How does a small protein cover a greasy surface while satisfying the charges around it? This site on a bacterial dienelactone hydrolase family protein presents a helix of hydrophobic side chains flanked by arginines, next to loops that mix polar and nonpolar groups.

The target: MSLAAIQDVAFPASTGRPMRAALALGNGGARRPGSFVIHEIFGLNDDIRRITARVADLGYVALAPDLFDTGSARVLCVLRAFLALRRREGPAFADLEAARAWLARRPEVDAARTGVVGFCLGGGFALVYAVRAPLAAAGVFYGEVPKSAEELRGVCPVVAGYGGRDRLFASQGRRLEELLAELRVPHDVHVYSGAGHSYMSRHTGAMATLAAWGPMAVGFNADAEADSWRRIEAFFRTHLG

The starting design, a 72-residue minibinder: MEFDPDKKQEFEEPGVPVSITPLDDGDSHEYLIHFKDDDYIYDIFINEKTGSVAMAIYSLDKKLYVMFFADN

In silico complex, binder last:
């Protein structure tokens, strides 16, 4: 598998201070669709850079903003991102909008066709942001799901994956499918019985091993990851281009 | 809000009591963020030099644990 090159970029966050991000332009003609990649609780790390390159290999201009590096001390960025997601509002959503506006101005991007894909923390952000922003498709992977259909009214088409062994989020994946069906939103939501949380990520080390034995069964699952990428590719081709 | 990296700080983000506690003598930039909402209690451990983040989430009756860890 060949991965697109990653560029480190920066642009004004909602506060005017620099927000850092990873950009993968990929190859292709002018004016292709754009897509965000929204990171897990670890911020913009090498694993998210790999995922960003993978999205670019699908034919999109991919941008992964670092919500934990927006010009303030990292500890404050982390606090504000978590609070924003839990409260469904806050400066992290304004930062995502600044990233969307910046991506839309890239000469390689067709501003009318923008998607998002998010993982864990970023899955929650992707889903909530997709209700408010002019996105054509959202990928939601093991992310928090609002409790009511009203919170999702107006959301774009959604492709999503959850691990069935994830005791915290598996039921939320089933709820997401029910809510999207109630709202008549095009969707492809799948719960992988053999996978846990973060099944598309390459976390290693002793703590990753310990997390595998926890209630979320955190860990890479090759079959679930491969199937999720096939579903992302098909879904984004249909709804994003 | 102005952040002092060397001192424990307690404050409110509208309606949410928050504490940020330095976990060392101030040179390694390790912090504990603590807060709770209606559903959970959150402890988020950050090392700003290494980029390491770990998080523990508890139910309000403190029976559910979630732990994540990575170094950058």
């Amino acid at each position: 598998m060949s991965l697109a090159a990653i560029q480190d970029v920066a642009f004004p966050a909602s506060t005017g201070r620099p927000m850092r991000a990873a950009l993968a332009l990929g190859n292709g003609g002018a004016r292709r669709p754009g897509s965000f990649v929204i990171h897990e609780i670890f911020g913009l790390n090498d694993d998210i850079r790999r995922i960003t390159a993978r999205v670019a290999d699908l034919g999109y201009v991919a941008l992964a903003p670092d919500l934990f590096d927006t010009g303030s001390a990292r500890v404050l960025c982390v606090l504000r991102a978590f609070l924003a997601l839990r409260r469904r509002e806050g400066p992290a959503f304004a930062d995502l909008e600044a990233a969307r506006a910046w991506l839309a101005r890239r000469p390689e991007v067709d501003a009318a066709r923008t998607g998002v894909v998010g993982f864990c923390l970023g899955g929650g952000f992707a889903l909530v942001y997709a209700v408010r922003a002019p996105l054509a498709a959202a990928g939601v992977f093991y992310g928090e799901v609002p409790k009511s259909a009203e919170e999702l009214r107006g959301v774009c088409p959604v492709v999503a994956g959850y691990g069935g062994r994830d005791r915290l989020f598996a039921s939320q994946g089933r709820r997401l499918e029910e809510l999207l069906a109630e709202l008549r939103v095009p969707h492809d939501v799948h719960v992988y019985s053999g996978a846990g949380h973060s099944y598309m990520s390459r976390h290693t080390g002793a703590m990753a091993t310990l997390a595998a034995w926890g209630p979320m069964a955190v860990g890479f699952n090759a079959d679930a990851e491969a199937d999720s990428w096939r579903r992302i590719e098909a879904f984004f081709r249909t709804h994003l281009g | 809000m102005e952040f002092d990296p060397d001192k424990k700080q307690e404050f409110e983000e509208p309606g949410v009591p928050v504490s940020i506690t330095p976990l060392d003598d101030g040179d390694s930039h390790e912090y504990l963020i603590h807060f709770k909402d209606d559903d959970y209690i959150y402890d988020i451990f950050i090392n700003e030099k290494t980029g390491s983040v770990a998080m523990a989430i508890y139910s309000l009756d403190k029976k559910l644990y979630v732990m994540f860890f990575a170094d950058n």

All structures and binding changes here are computed from modelled interfaces, not measured. Each candidate edits the working design, meaning the best one so far.

## Y31D and A70L

Problem: What happens with Y31D in the binder's third strand and A70L in its tail?

Solution: Predicted binding is reduced, and both edits are dropped. Binder Y31 rests against target V75, which aspartate hardly reaches, while position 70 meets target F42 either way. Putting a charge beside valine is the likelier cost, though the edits are not separated.

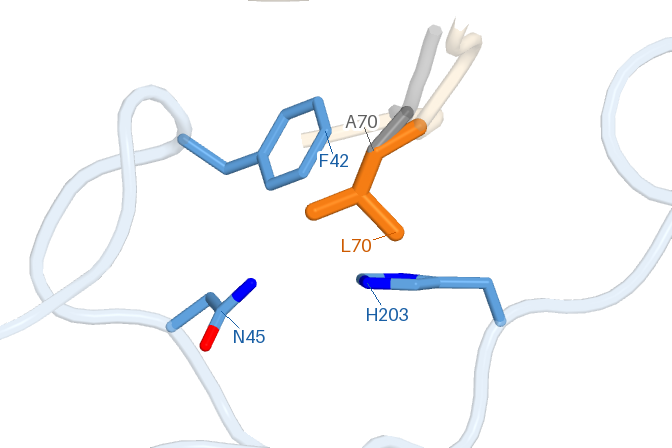
A70L near target F42, N45 and H203, with the old side chain gray, the new one orange and target residues blue. These views use one predicted model apiece and draw its polar contacts as dashes; the text counts only contacts that most of the models share.

## V66G and F68M

Problem: How does the binder's sixth strand take V66G with F68M?

Solution: The modelled interface improves, and both edits enter the working design. Glycine gives up valine's packing against target L168 and M216. Methionine keeps most of phenylalanine's partners, exchanging target V218 for C120. Elsewhere, binder G51 gains a backbone hydrogen bond to target R74. Neither edit can claim the gain alone.

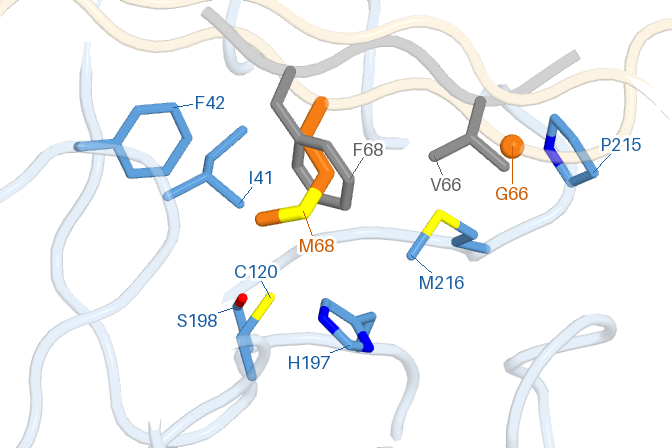
F68M and V66G among target I41, F42, C120, H197 and M216.

## I57W

Problem: What does I57W do in the binder's fifth strand?

Solution: Predicted binding is essentially unchanged, so isoleucine stays. Tryptophan reaches target L168 and M216, where isoleucine only grazes L168. But binder Y40 loses its own contact with L168, so the changes may cancel.

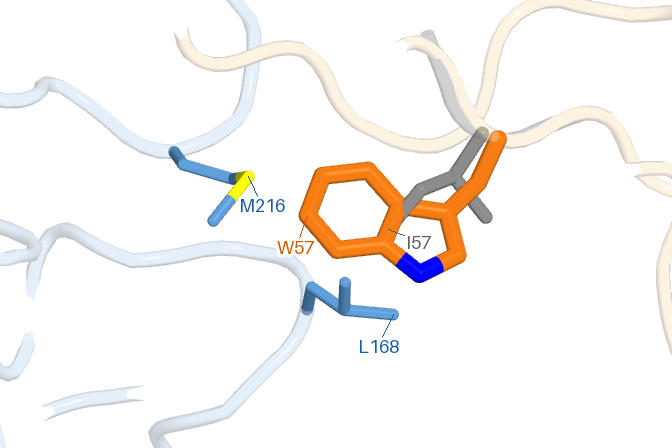
I57W beside target L168 and M216.

## D39N and F69Y

Problem: How do the loop edits D39N and F69Y fare together?

Solution: The predicted effect is negative, and neither is kept. Neutral asparagine loses the salt bridges from binder D39 to target R86 and K147, a plausible cause. Binder Y42 also loses its hydrogen bond to that arginine, while the new tyrosine retains target M207 but not A211.

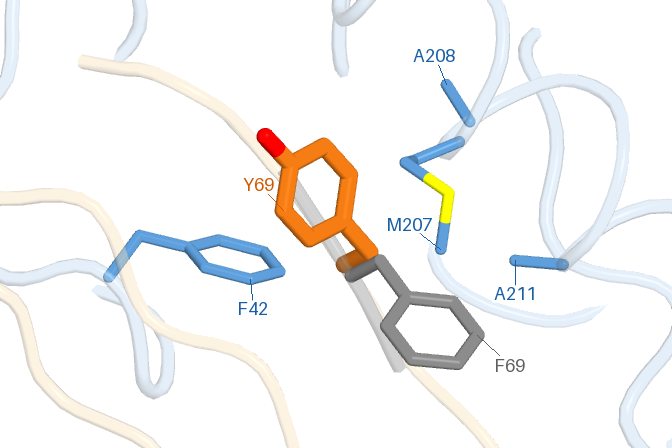
F69Y near target F42, M207 and A211.

## P14D

Problem: What follows from P14D, in the loop after the binder's first strand?

Solution: This edit is predicted to stabilize the complex and is carried forward. Proline only brushes target R87, whereas aspartate lies against it and forms a backbone hydrogen bond. Neighbouring binder E13 gains a salt bridge to target R80 and contact with L79. A more flexible, acidic loop probably suits this arginine-rich helix.

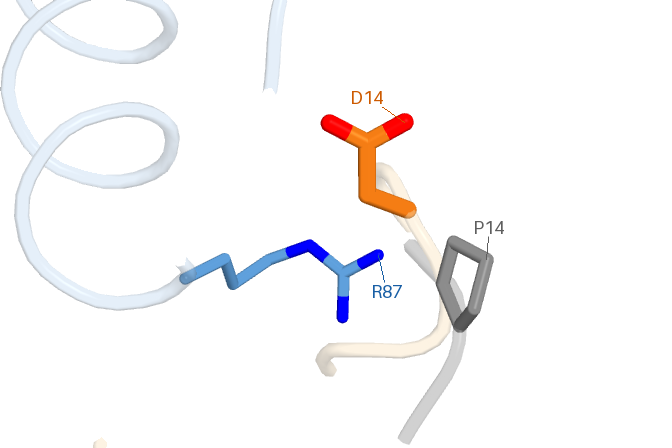
P14D beside target R87.

## G51E and V53D

Problem: What if G51E and V53D add two acids to the fifth strand?

Solution: The modelled interface deteriorates, so both are discarded. The binder shifts, with position 53 leaving target I41 for M207 and the glutamate meeting target N45. Binder D14 and D39 lose their bonds to target R87 and R86, respectively. A charge replacing a packed valine may drive the rearrangement.

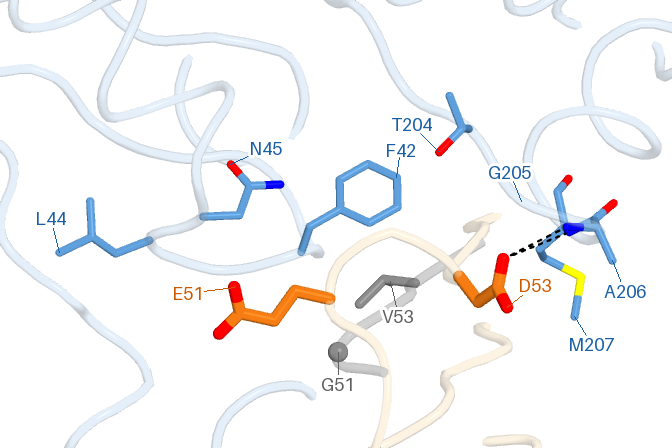
V53D and G51E near target F42, N45 and M207, with the old binder overlaid on the new pose.

## M67A and A70S

Problem: What comes of M67A and A70S, near the binder's C-terminus?

Solution: Predicted binding holds about level, and the working design stands. Binder M67 only skims the target around M216, so shortening it may sacrifice little. Serine keeps alanine's contact with target F42 but loses H203.

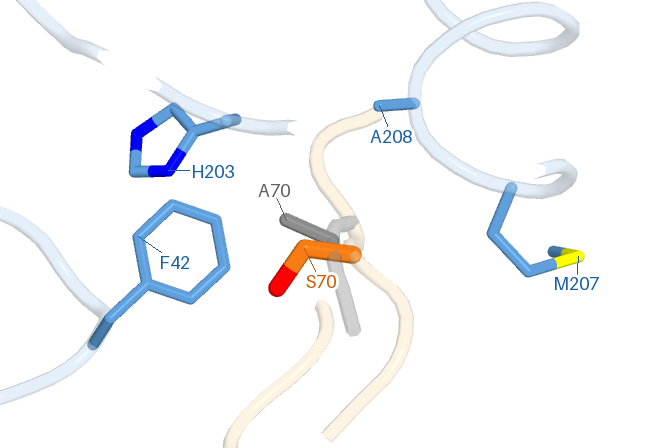
A70S near target F42, H203 and M207.

## I46V and Y65Q

Problem: How does the binder respond to I46V in strand four and Y65Q in strand six?

Solution: Predicted binding is improved, and both edits are adopted. Valine keeps target V75 and V78 and adds R74, while glutamine largely releases tyrosine's partner, target L168. Binder V53 gains target F68 and V78. The sheet may settle more closely against the helix, though either edit could be responsible.

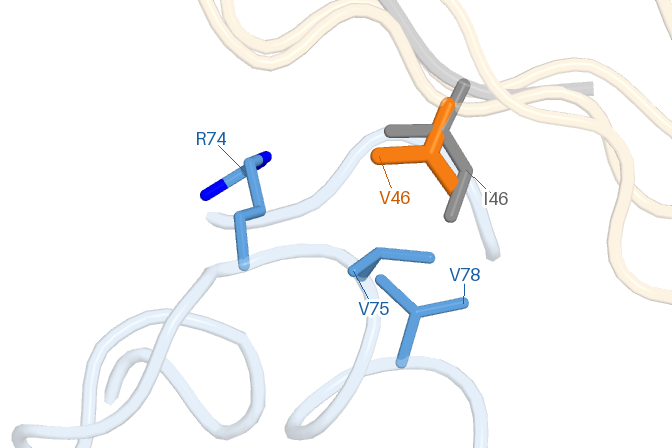
I46V against target R74, V75 and V78.

## M68H

Problem: What does the more polar M68H do in strand six?

Solution: The predicted effect is roughly neutral, and methionine remains. Histidine hydrogen-bonds to target E40 and S198 and touches V218, but loses C120 and M216. The new bonds may merely repay the cost of taking polar groups out of water.

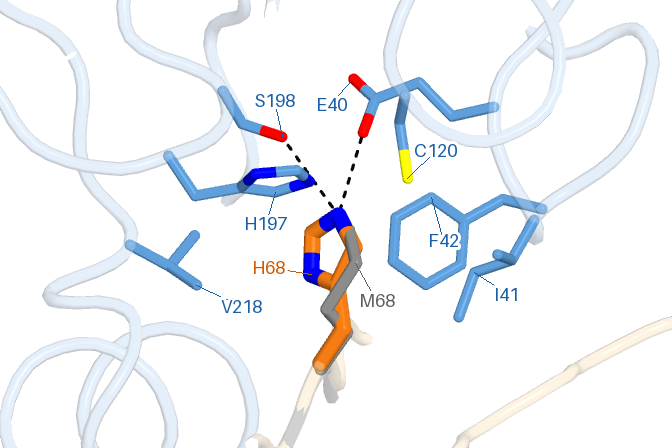
M68H among target E40, I41, F42, H197 and S198.

## D14P and Y40I

Problem: Where do the loop edits D14P and Y40I lead?

Solution: This candidate is expected to be a weaker binder and is set aside. Proline still touches target R87 but loses the backbone hydrogen bond, and binder E13 loses its salt bridge to target R80, reversing the earlier gains. Isoleucine also gives up tyrosine's contact with target L168, so both edits may contribute.

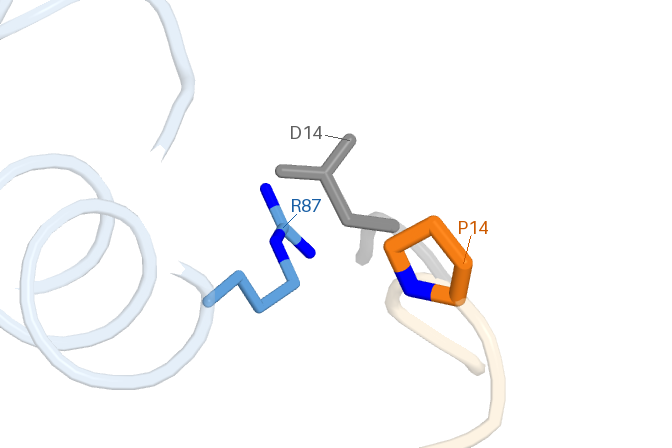
D14P beside target R87.

## I33W

Problem: How does a larger side chain, I33W, fare in strand three?

Solution: It is predicted to destabilize the complex, so isoleucine stays. Tryptophan hydrogen-bonds to the backbone of target V75 and trades V78 for L76. However, binder F11 loses target L79, and binder I20 loses target V75. The large ring appears to crowd its neighbours off the helix.

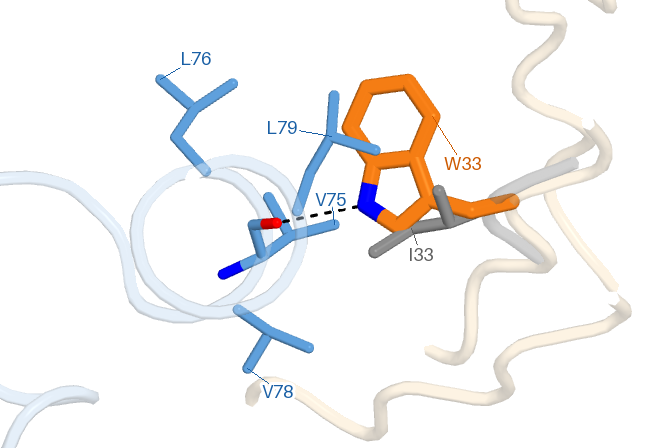
I33W against target V75, L76, V78 and L79.

## G66W

Problem: What happens when G66W places a ring on strand six?

Solution: Predicted binding is reduced, and glycine is retained. Where glycine makes little contact, tryptophan reaches target C120, L168, F169, H197 and M216. Yet binder D39 loses its salt bridge to target R86, and binder V53 loses target V78. Filling this space may disturb the fit along the helix.

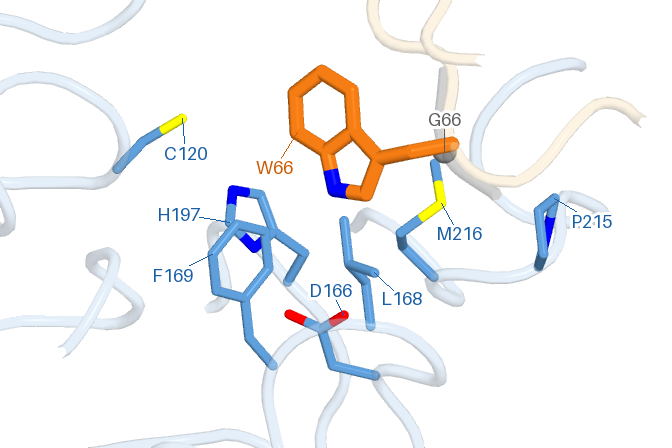
G66W among target C120, L168, F169, H197 and M216.

## E13D and V18K

Problem: What is the effect of E13D and V18K in the first two strands?

Solution: The modelled interface deteriorates, and neither edit survives. The shorter acid loses the salt bridge to target R80 and packing with L79 and L83. Lysine trades valine's contact with target L79 for L83 and brings a positive charge near R87. Lost reach and repulsion are both plausible causes.

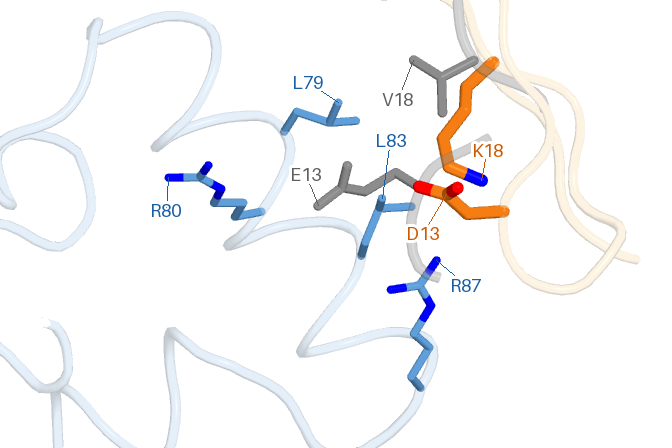
E13D and V18K near target L79, R80, L83 and R87.

## G66P and F69Y

Problem: How does G66P in strand six combine with F69Y in the tail?

Solution: The predicted effect is negative, so both are left out. Proline, like glycine, scarcely meets the target. Position 69 leaves target M207 for the pocket around I41 and F42, hydrogen-bonding to E40 and S198. Meanwhile, binder D39 loses its bridge to target R86 and binder E13 loses target L79, which may outweigh the new bonds.

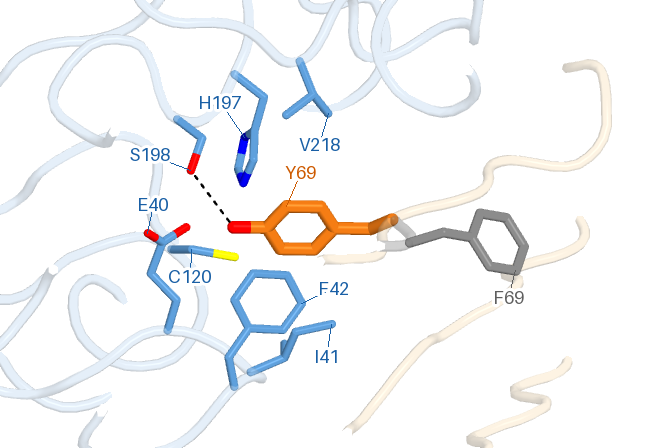
F69Y among target E40, F42, H197 and S198, with the old binder overlaid on the new pose.

## M55V and M68F

Problem: What results from M55V in strand five and M68F in strand six?

Solution: Predicted binding is about the same, and both methionines stay. Valine holds target I41 but loses F82. Phenylalanine adds target E40, S198, H203 and V218 while losing M216. The edits may offset each other, or both may matter little.

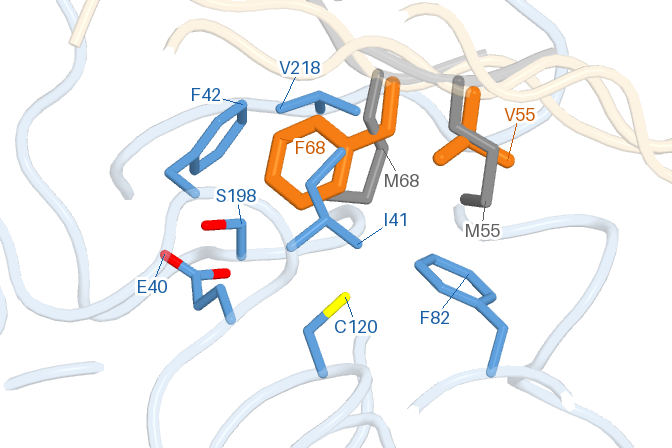
M68F and M55V near target I41, F42, F82 and V218.

## What this target wants

The best design carries P14D, I46V, Y65Q, V66G and F68M, and its predicted binding is far better than the start's: MEFDPDKKQEFEEDGVPVSITPLDDGDSHEYLIHFKDDDYIYDIFVNEKTGSVAMAIYSLDKKLQGMMFADN

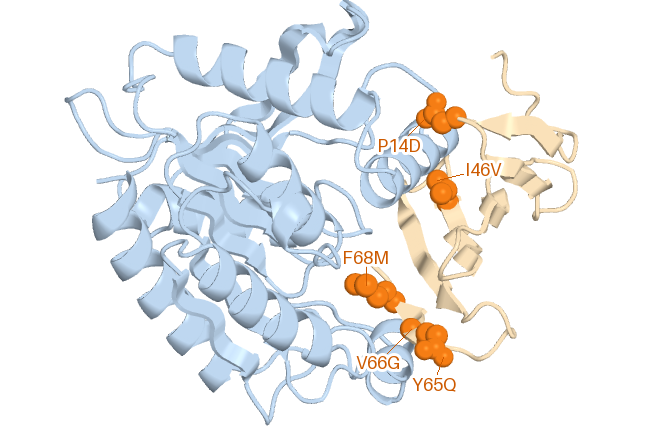
The final complex, with the target pale blue, the binder pale orange and side chains that differ from the start as orange spheres.

The predictions favor a hydrophobic sheet over target V75, V78, L79, F82 and L83, with aromatic binder Y31 and F35 beside the compact aliphatic I33, V46 and V53. Around it, they favor acidic residues facing basic ones: binder E13 at target R80, binder D37 and D39 at target R86, and binder D14 with its backbone hydrogen bond to target R87.

Binder position 68 fills the pocket by target I41, F42 and H197, where designs with methionine, histidine or phenylalanine fare similarly. The predictions disfavor tryptophan at binder positions 33 and 66 and, from paired edits only, charges at 18, 31 and 53. Extra contacts with the target's loops appear to be a poor trade when they loosen the modelled grip on its helix.